The starting design is a 121-residue nanobody, modelled with all three CDR loops and part of its framework against an Xcc1710-like domain-containing protein from Pseudomonadota.

Target sequence: MKLHLDSTAGQYAFTSYGDGYVLVNGQRHERNLLVLPDRLQPDWLIGGFEDLTGAHFEALLQFAPDLVLLGTGSRLRFPQPGLYAGLMTRGIGVEIMDLGAACRTFNFLSAEGRRVAAALII

Starting nanobody: QVQLVESGGGLVQAGGSLRLSCAASGYIGEIHQVGWFRQAPGKEREGVAAMTGLLGLLLYADSVKGRFTISRDKGKNTVYLQMDSLKPEDTATYYCAAIIISSSGVLSEHWGQGTQVTVSS

Modelled complex:
């Protein structure tokens, strides 16, 4: 039996990921990437985890996500909570995870119709 | 004040098991995220396992998948790390870290003092 998944047509999804890269709808990305179901924003962060600021998180408000997944790369790392506290006070949840977990969780939540933003450090 | 206290560390032979506990006290709120981190001498601290607060996801480092299990009691003040099939390379100081959200919405980050796990060959 074949399952038809036409409800995901025209949306971004992670089709693969690995050390230092992700594939979004088959296209390879090796730089930090913000992904929503209907939008890609390369270079949402220049640099690595240590370069995160509150302004990077505040900029995510323009995309009106219901939930932010911060993918911290190959290792889980906790950013200072003050950096994303502004999102939380506005009712936008922030979940911290490694890159692979962020990709898998994005695909799952997006397929359920959630407006999730995957803010990835690659 | 918030206090995270790890326990359950010790010396164990390869192939053995330990269960670490992290008891949170002093500032009663909700754990937003909690994780276990480890650091061996001469190495960077690395995340081992975590539990997210909103989605309830369980996260594991590749080196421990299938061997370690993070869990939380129903009172949600104690987080555990069950460590099975231990290897000498698991030898490290294990730290509990949590992001706690108060009833007023204030976020804070807390770390425990660490508990030593030593796995002999």
């Amino acid at each position: 039996m074949k399952l038809h998944l036409d409800s995901t047509a025209g949306q971004y999804a992670f089709t693969s990921y690995g050390d230092g890269y992700v594939l979004v709808n088959g296209q390879r990305h090796e730089r930090n990437l913000l992904v929503l179901p209907d939008r890609l924003q390369p270079d949402w962060l220049i640099g690595g985890f240590e370069d995160l600021t509150g302004a990077h998180f505040e900029a995510l408000l323009q995309f009106a996500p219901d939930l932010v997944l911060l993918g911290t790369g190959s290792r889980l790392r906790f950013p200072q909570p003050g950096l994303y506290a502004g999102l939380m006070t506005r009712g936008i949840g922030v979940e911290i995870m490694d890159l692979g977990a962020a990709c898998r969780t994005f695909n799952f939540l997006s397929a359920e119709g959630r407006r999730v933003a995957a803010a990835l450090i690659i | 004040q918030v206090q995270l206290v790890e326990s359950g560390g010790g010396l164990v032979q390869a192939g053995g098991s330990l269960r670490l506990s992290c008891a949170a006290s002093g500032y009663i709120g909700e754990i937003h995220q909690v994780g276990w981190f480890r650091q061996a001498p001469g190495k960077e601290r690395e995340g081992v396992a975590a539990m997210t607060g909103l989605l309830g996801l369980l996260l594991y480092a590749d080196s421990v998948k299938g061997r370690f299990t993070i869990s939380r009691d129903k009172g949600k003040n104690t987080v555990y790390l069950q460590m099975d099939s231990l290897k000498p390379e698991d030898t490290a100081t294990y730290y509990c870290a949590a992001i706690i959200i108060s009833s007023s919405g204030v976020l804070s980050e807390h770390w425990g003092q660490g508990t030593q796990v030593t796995v002999s060959s």

Every structure and outcome here comes from computation, and none has been measured. Residues are numbered sequentially along each chain, without an antibody numbering scheme.

The target's F78 lies among binder residues Q33, F37, A97 and I99. CDR2 hydrogen-bonds to the target's E95 and sets leucines against the nonpolar surface around it, while L107 in CDR3 covers the target helix bearing P81, Y84, A85 and M88. Each mutant is made from, and compared with, the best design so far, called the baseline.

My read on L to V at position 59 is a large predicted loss in affinity. This CDR2 leucine rests against the target's M97, and with valine the binder has no reliable placement. Valine is also hydrophobic, but it is shorter and branches closer to the backbone, so reach and shape probably matter here.

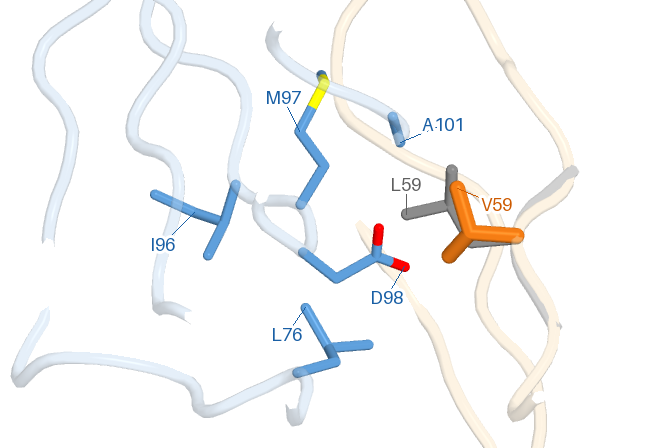
L to V at position 59, laid onto the earlier pose, with the old side chain gray, the new one orange, and target residues including M97 and A101 blue. Throughout, dashed lines are the polar contacts of just the one model drawn; the description keeps to bonds found in a majority of the models.

The mutant with T to Y at position 52 and E to R at position 109 is predicted to lose much of its affinity. In the baseline, T52 hydrogen-bonds to the target's E95, and E109 touches the target's P81. The mutant has no convincing bound arrangement. Tyrosine may crowd the E95 site, and arginine reverses a charge, but their effects cannot be separated.

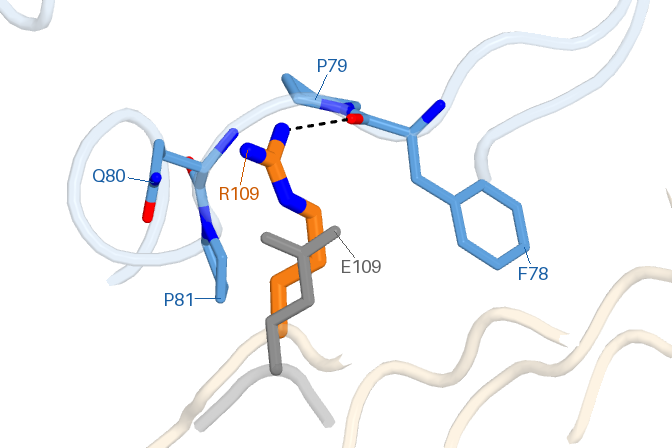
E to R at position 109, beside target residues F78, P79, Q80 and P81.

Against the baseline, A to L at position 50 gives far weaker computed binding. The alanine, in CDR2, only grazes the target's L76, and the leucine mutant cannot be placed with confidence. A light contact need not mean spare room, and the larger side chain plausibly holds the two surfaces apart.

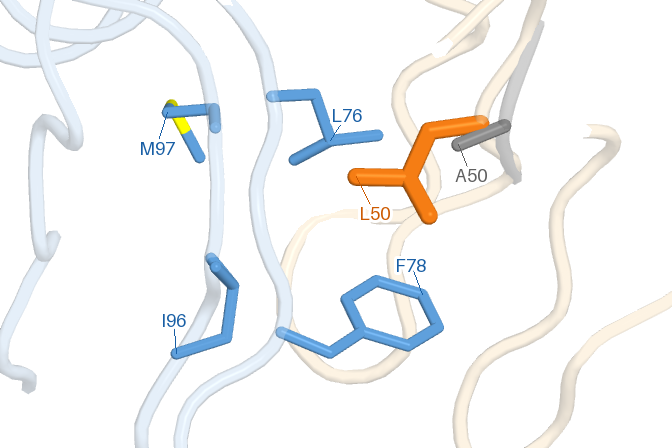
A to L at position 50, laid onto the earlier pose near target L76, F78, I96 and M97.

Swap L to E at position 55 and the nanobody ends up a weaker binder in the prediction. Leucine contacts the target's L67, E95 and L109. Glutamate keeps the first two and the backbone hydrogen bond to E95, but trades L109 for a salt bridge to the target's R114. Binder G47 also gains a backbone hydrogen bond with target L76. The new polar contacts apparently do not repay the lost hydrophobic burial.

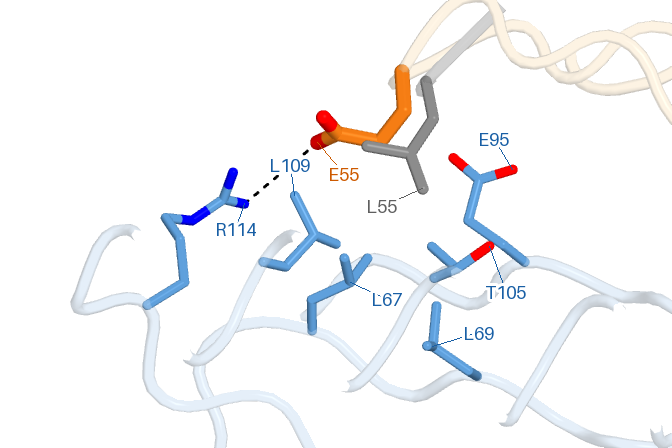
L to E at position 55, among target residues L67, E95, L109 and R114.

With G to L at position 56, binding is expected to stay about the same. Neither residue at this CDR2 position makes lasting contact with the target, so the added hydrophobic surface presumably has nothing to bury itself against. The baseline keeps glycine.

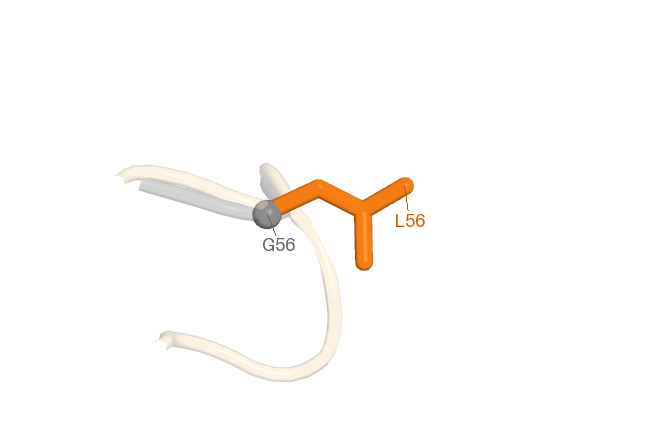
G to L at position 56, with no target residue near enough to draw.

According to the model, G to P at position 35 decreases binding. Proline presses against the target's F78, which this CDR1 glycine only brushes. The neighbouring contacts shift: binder A50 and L59 gain target F78 and L76 respectively, while binder A97 and I99 lose F78. Binder K65 also moves away from the like-charged target R104. Disturbing the CDR3 side of the F78 site may outweigh these gains.

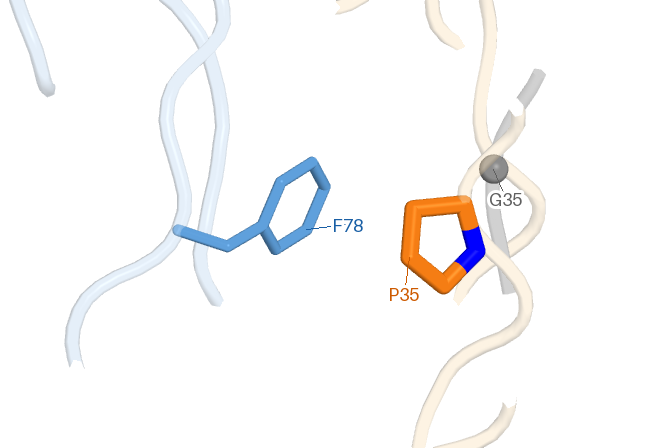
G to P at position 35, next to the target's F78.

For I to K at position 99, my read is a large drop in predicted affinity. The CDR3 isoleucine lies against the target's F78 and P81, and the lysine mutant finds no dependable binding mode. Burying a charge against these nonpolar rings would strip it of water without offering a partner, a likely reason for the loss.

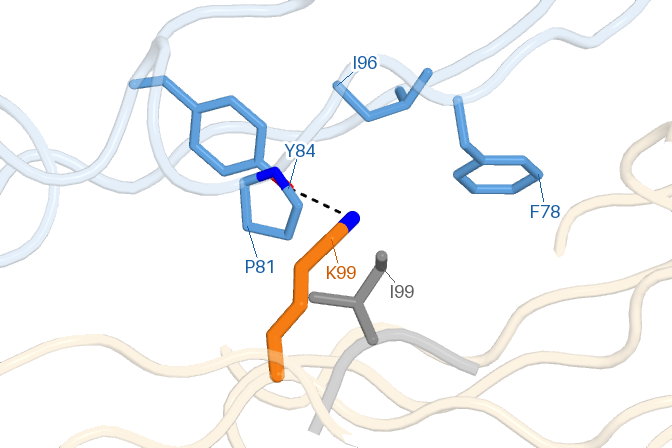
I to K at position 99, with target residues F78, P81, Y84 and I96.

The mutant combining Q to N at position 33 with I to N at position 99 loses modelled affinity heavily. Binder Q33 touches target F78 and I96 and hydrogen-bonds to the I96 backbone, while binder I99 meets target F78 and P81. No trustworthy complex emerges with the asparagines. One may be too short for the hydrogen bond and the other too polar for the rings, and either could dominate.

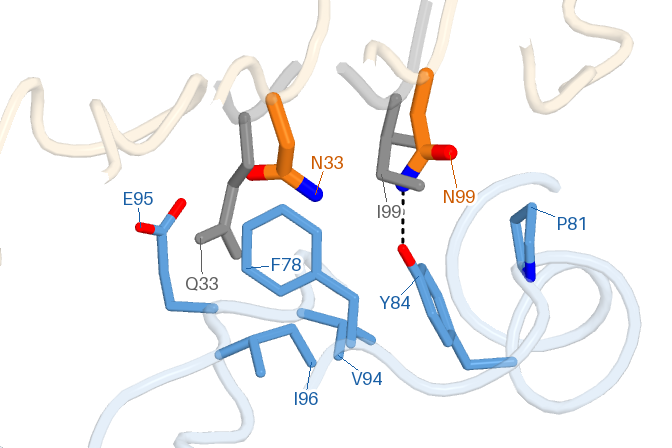
Q to N at position 33 and I to N at position 99, near target F78, P81 and I96.

Compared with the baseline, E to Q at position 109 is predicted to bind more strongly. Glutamine keeps the contact with target P81 and adds a hydrogen bond to the backbone of target P79. The two side chains are nearly the same size, but the amide can donate to a backbone carbonyl and the carboxylate cannot, which probably explains the gain. This mutant becomes the baseline.

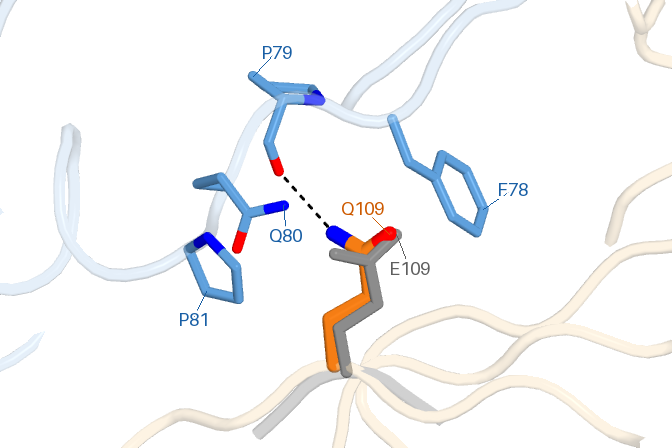
E to Q at position 109, alongside target residues F78 through P81.

Change G to T at position 35 and the result is a far weaker predicted binder. Glycine sits at the very edge of the target's F78, and with threonine the binder's position becomes uncertain. Since proline also does worse, this site seems to need either the small size or the backbone freedom of glycine.

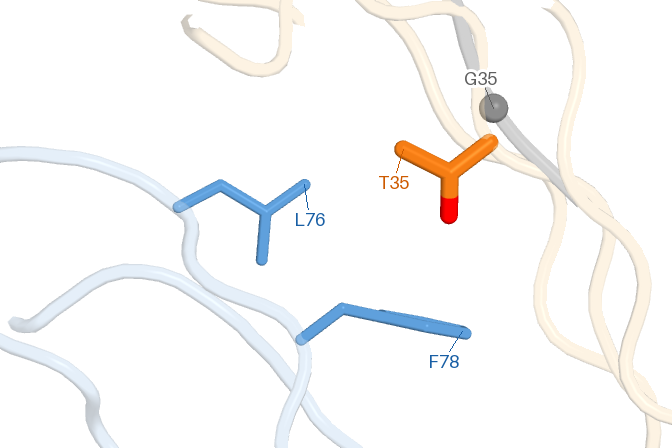
G to T at position 35, with the target's L76 and F78.

With L to P at position 58, computed binding is greatly reduced. Neither residue holds a steady contact with the target, yet binder L57 loses target T105, which it touches in this baseline, and binder G53 gains a backbone hydrogen bond to target E95. Proline restricts the backbone and lacks an amide hydrogen, so it may act indirectly by reshaping CDR2.

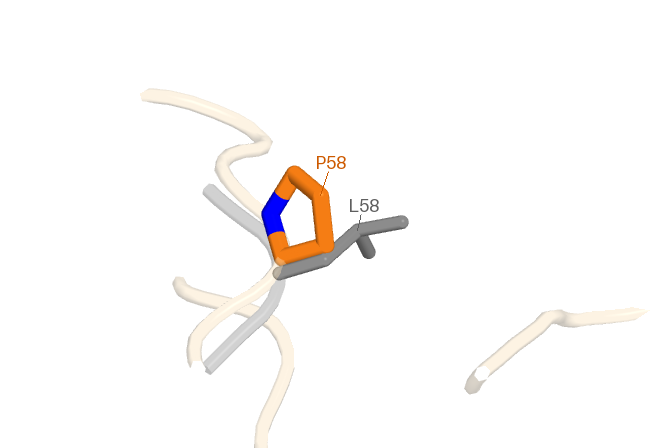
L to P at position 58, with no target residue within drawing range.

In the model, L to Y at both positions 57 and 107 sharply decreases binding. Binder L57 meets target T105, and binder L107 spans target P81, Y84, A85 and M88. The double mutant has no reliable pose. A long, flat ring with a hydroxyl may fit poorly where leucine sits, though the pair does not show which site objects.

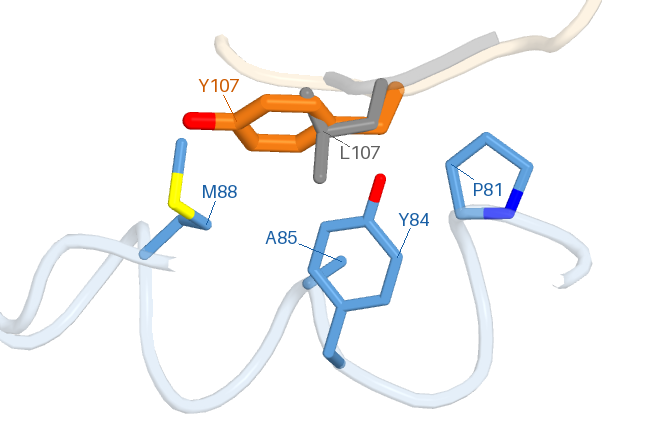
L to Y at position 107, facing target residues P81, Y84, A85 and M88.

I read L to I at position 54, together with Q to V at position 109, as a predicted loss in affinity. Isoleucine keeps leucine's contacts with target G93 and E95 and adds target L67. Valine touches target F78 and P81 but gives up the hydrogen bond to target P79. Binder H32 and L107 also lose target M88 and Y84 respectively. The missing hydrogen bond is a reasonable suspect, although neither replacement is tested alone.

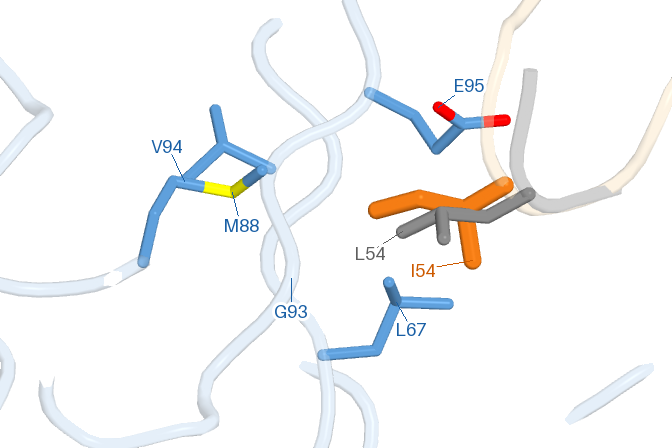
L to I at position 54, near target residues L67, G93 and E95.

The mutant carrying T to M at position 52 and G to H at position 53 is expected to lose a great deal of affinity. Threonine both touches and hydrogen-bonds to target E95, which glycine only skims, and the mutant's placement is unresolved. Both mutants that remove the T52 hydroxyl fare badly, suggesting that it matters, but each carries a second replacement.

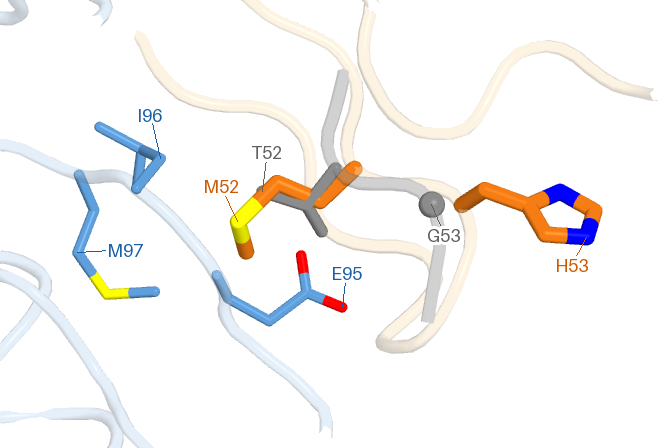
T to M at position 52 and G to H at position 53, beside target E95, I96 and M97.

Relative to the baseline, I to T at position 28 with V to E at position 106 gives stronger predicted binding. These residues, in CDR1 and CDR3, make no persistent target contact before or after, so the contacts do not explain the gain. Both replacements make the binder more polar, and both are carried into the new baseline.

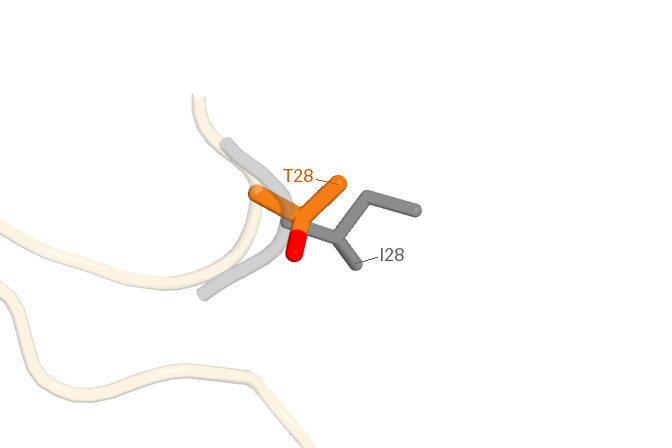
I to T at position 28, with no target residue close enough to show.

Swap G to K at position 53 and the modelled nanobody ends up a stronger binder. A marginal contact with target E95 becomes a hydrogen bond from the lysine's backbone, and binder Q33 regains contact with target F78. No salt bridge appears, so lysine may help by favoring a suitable loop shape. The hydrogen bond is no guarantee by itself, since the P58 mutant has one too. K53 joins the baseline.

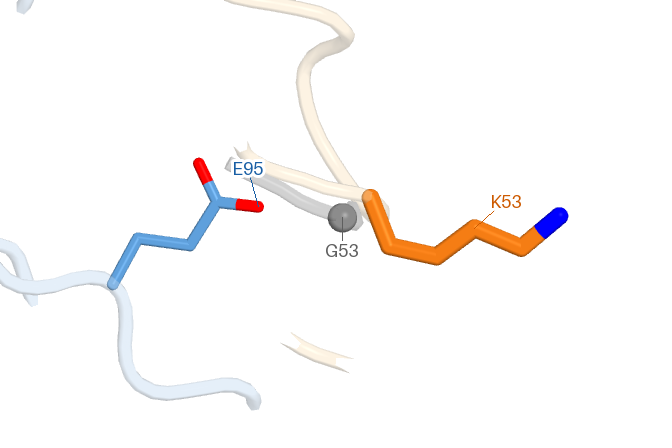
G to K at position 53, next to the target's E95.

With L to K at position 55, predicted binding falls steeply. Lysine keeps none of leucine's steady contacts with target L67, E95 and L109. Binder T52 also lets go of target E95, and binder Q33 of target F78. Both charges do worse than leucine here, which points to a need for nonpolar packing, and the nearby target R114 may further disfavor lysine.

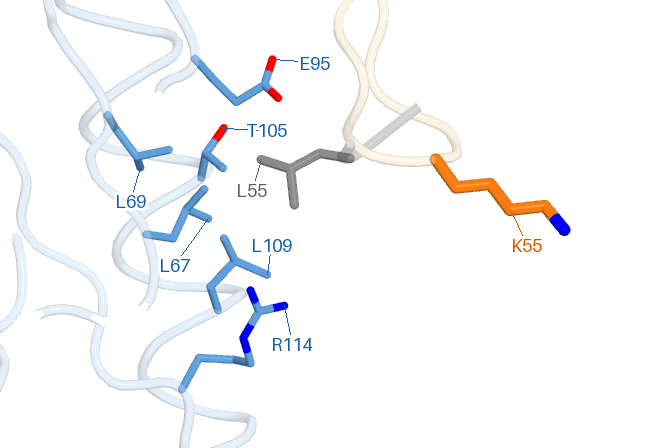
L to K at position 55, among target residues L67, E95, L109 and R114.

According to the model, I to V at position 99 leaves binding essentially unaffected. Isoleucine touches target F78 in this baseline, and valine touches both F78 and target P81. Unlike lysine or asparagine, valine preserves a branched, nonpolar surface, which seems to be enough. The baseline retains isoleucine.

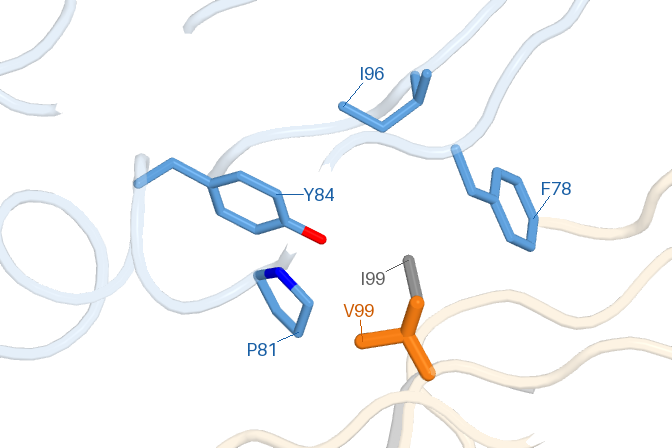
I to V at position 99, with target residues F78, P81, Y84 and I96.

The best design overall therefore carries I to T at position 28, G to K at position 53, V to E at position 106 and E to Q at position 109. It is predicted to bind far better than the starting nanobody, with a confidently modelled interface.

Final sequence: QVQLVESGGGLVQAGGSLRLSCAASGYTGEIHQVGWFRQAPGKEREGVAAMTKLLGLLLYADSVKGRFTISRDKGKNTVYLQMDSLKPEDTATYYCAAIIISSSGELSQHWGQGTQVTVSS

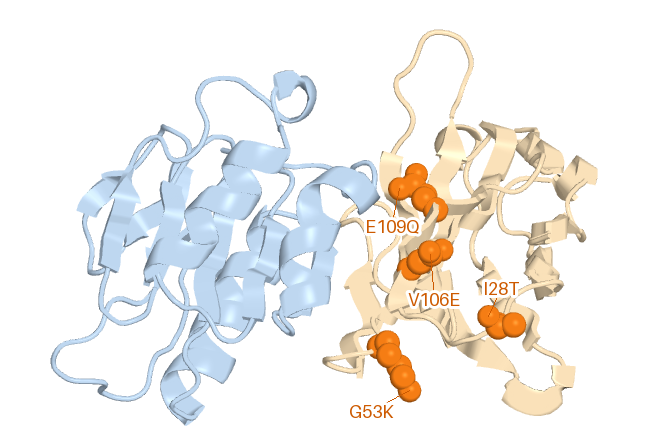
The whole final complex, with the target pale blue, the binder pale orange, and side chains that differ from the start as orange spheres.

For this target, the predictions favor a closely fitted, largely nonpolar site around its F78, built from binder Q33, F37, A97 and either isoleucine or valine at position 99. Next to these, binder G35 and A50 are best left small. The best design also keeps leucines at 54, 55, 57 and 59 across the target's L67, E95, M97 and L109, and leucine at 107 against the target helix from P81 to M88.

The favored polar contacts mostly involve backbone. Binder H32, Q33 and Q109 bond to the target's main chain at V94, I96 and P79, while binder T52 and the backbone of K53, L54 and L55 engage target E95. Away from the contacts, binder T28 and E106 are favored as a pair. The predictions argue against charge at binder position 55, lysine at 99, a shorter side chain at 59 and proline at 35 or 58, even where the replacement brings a new contact.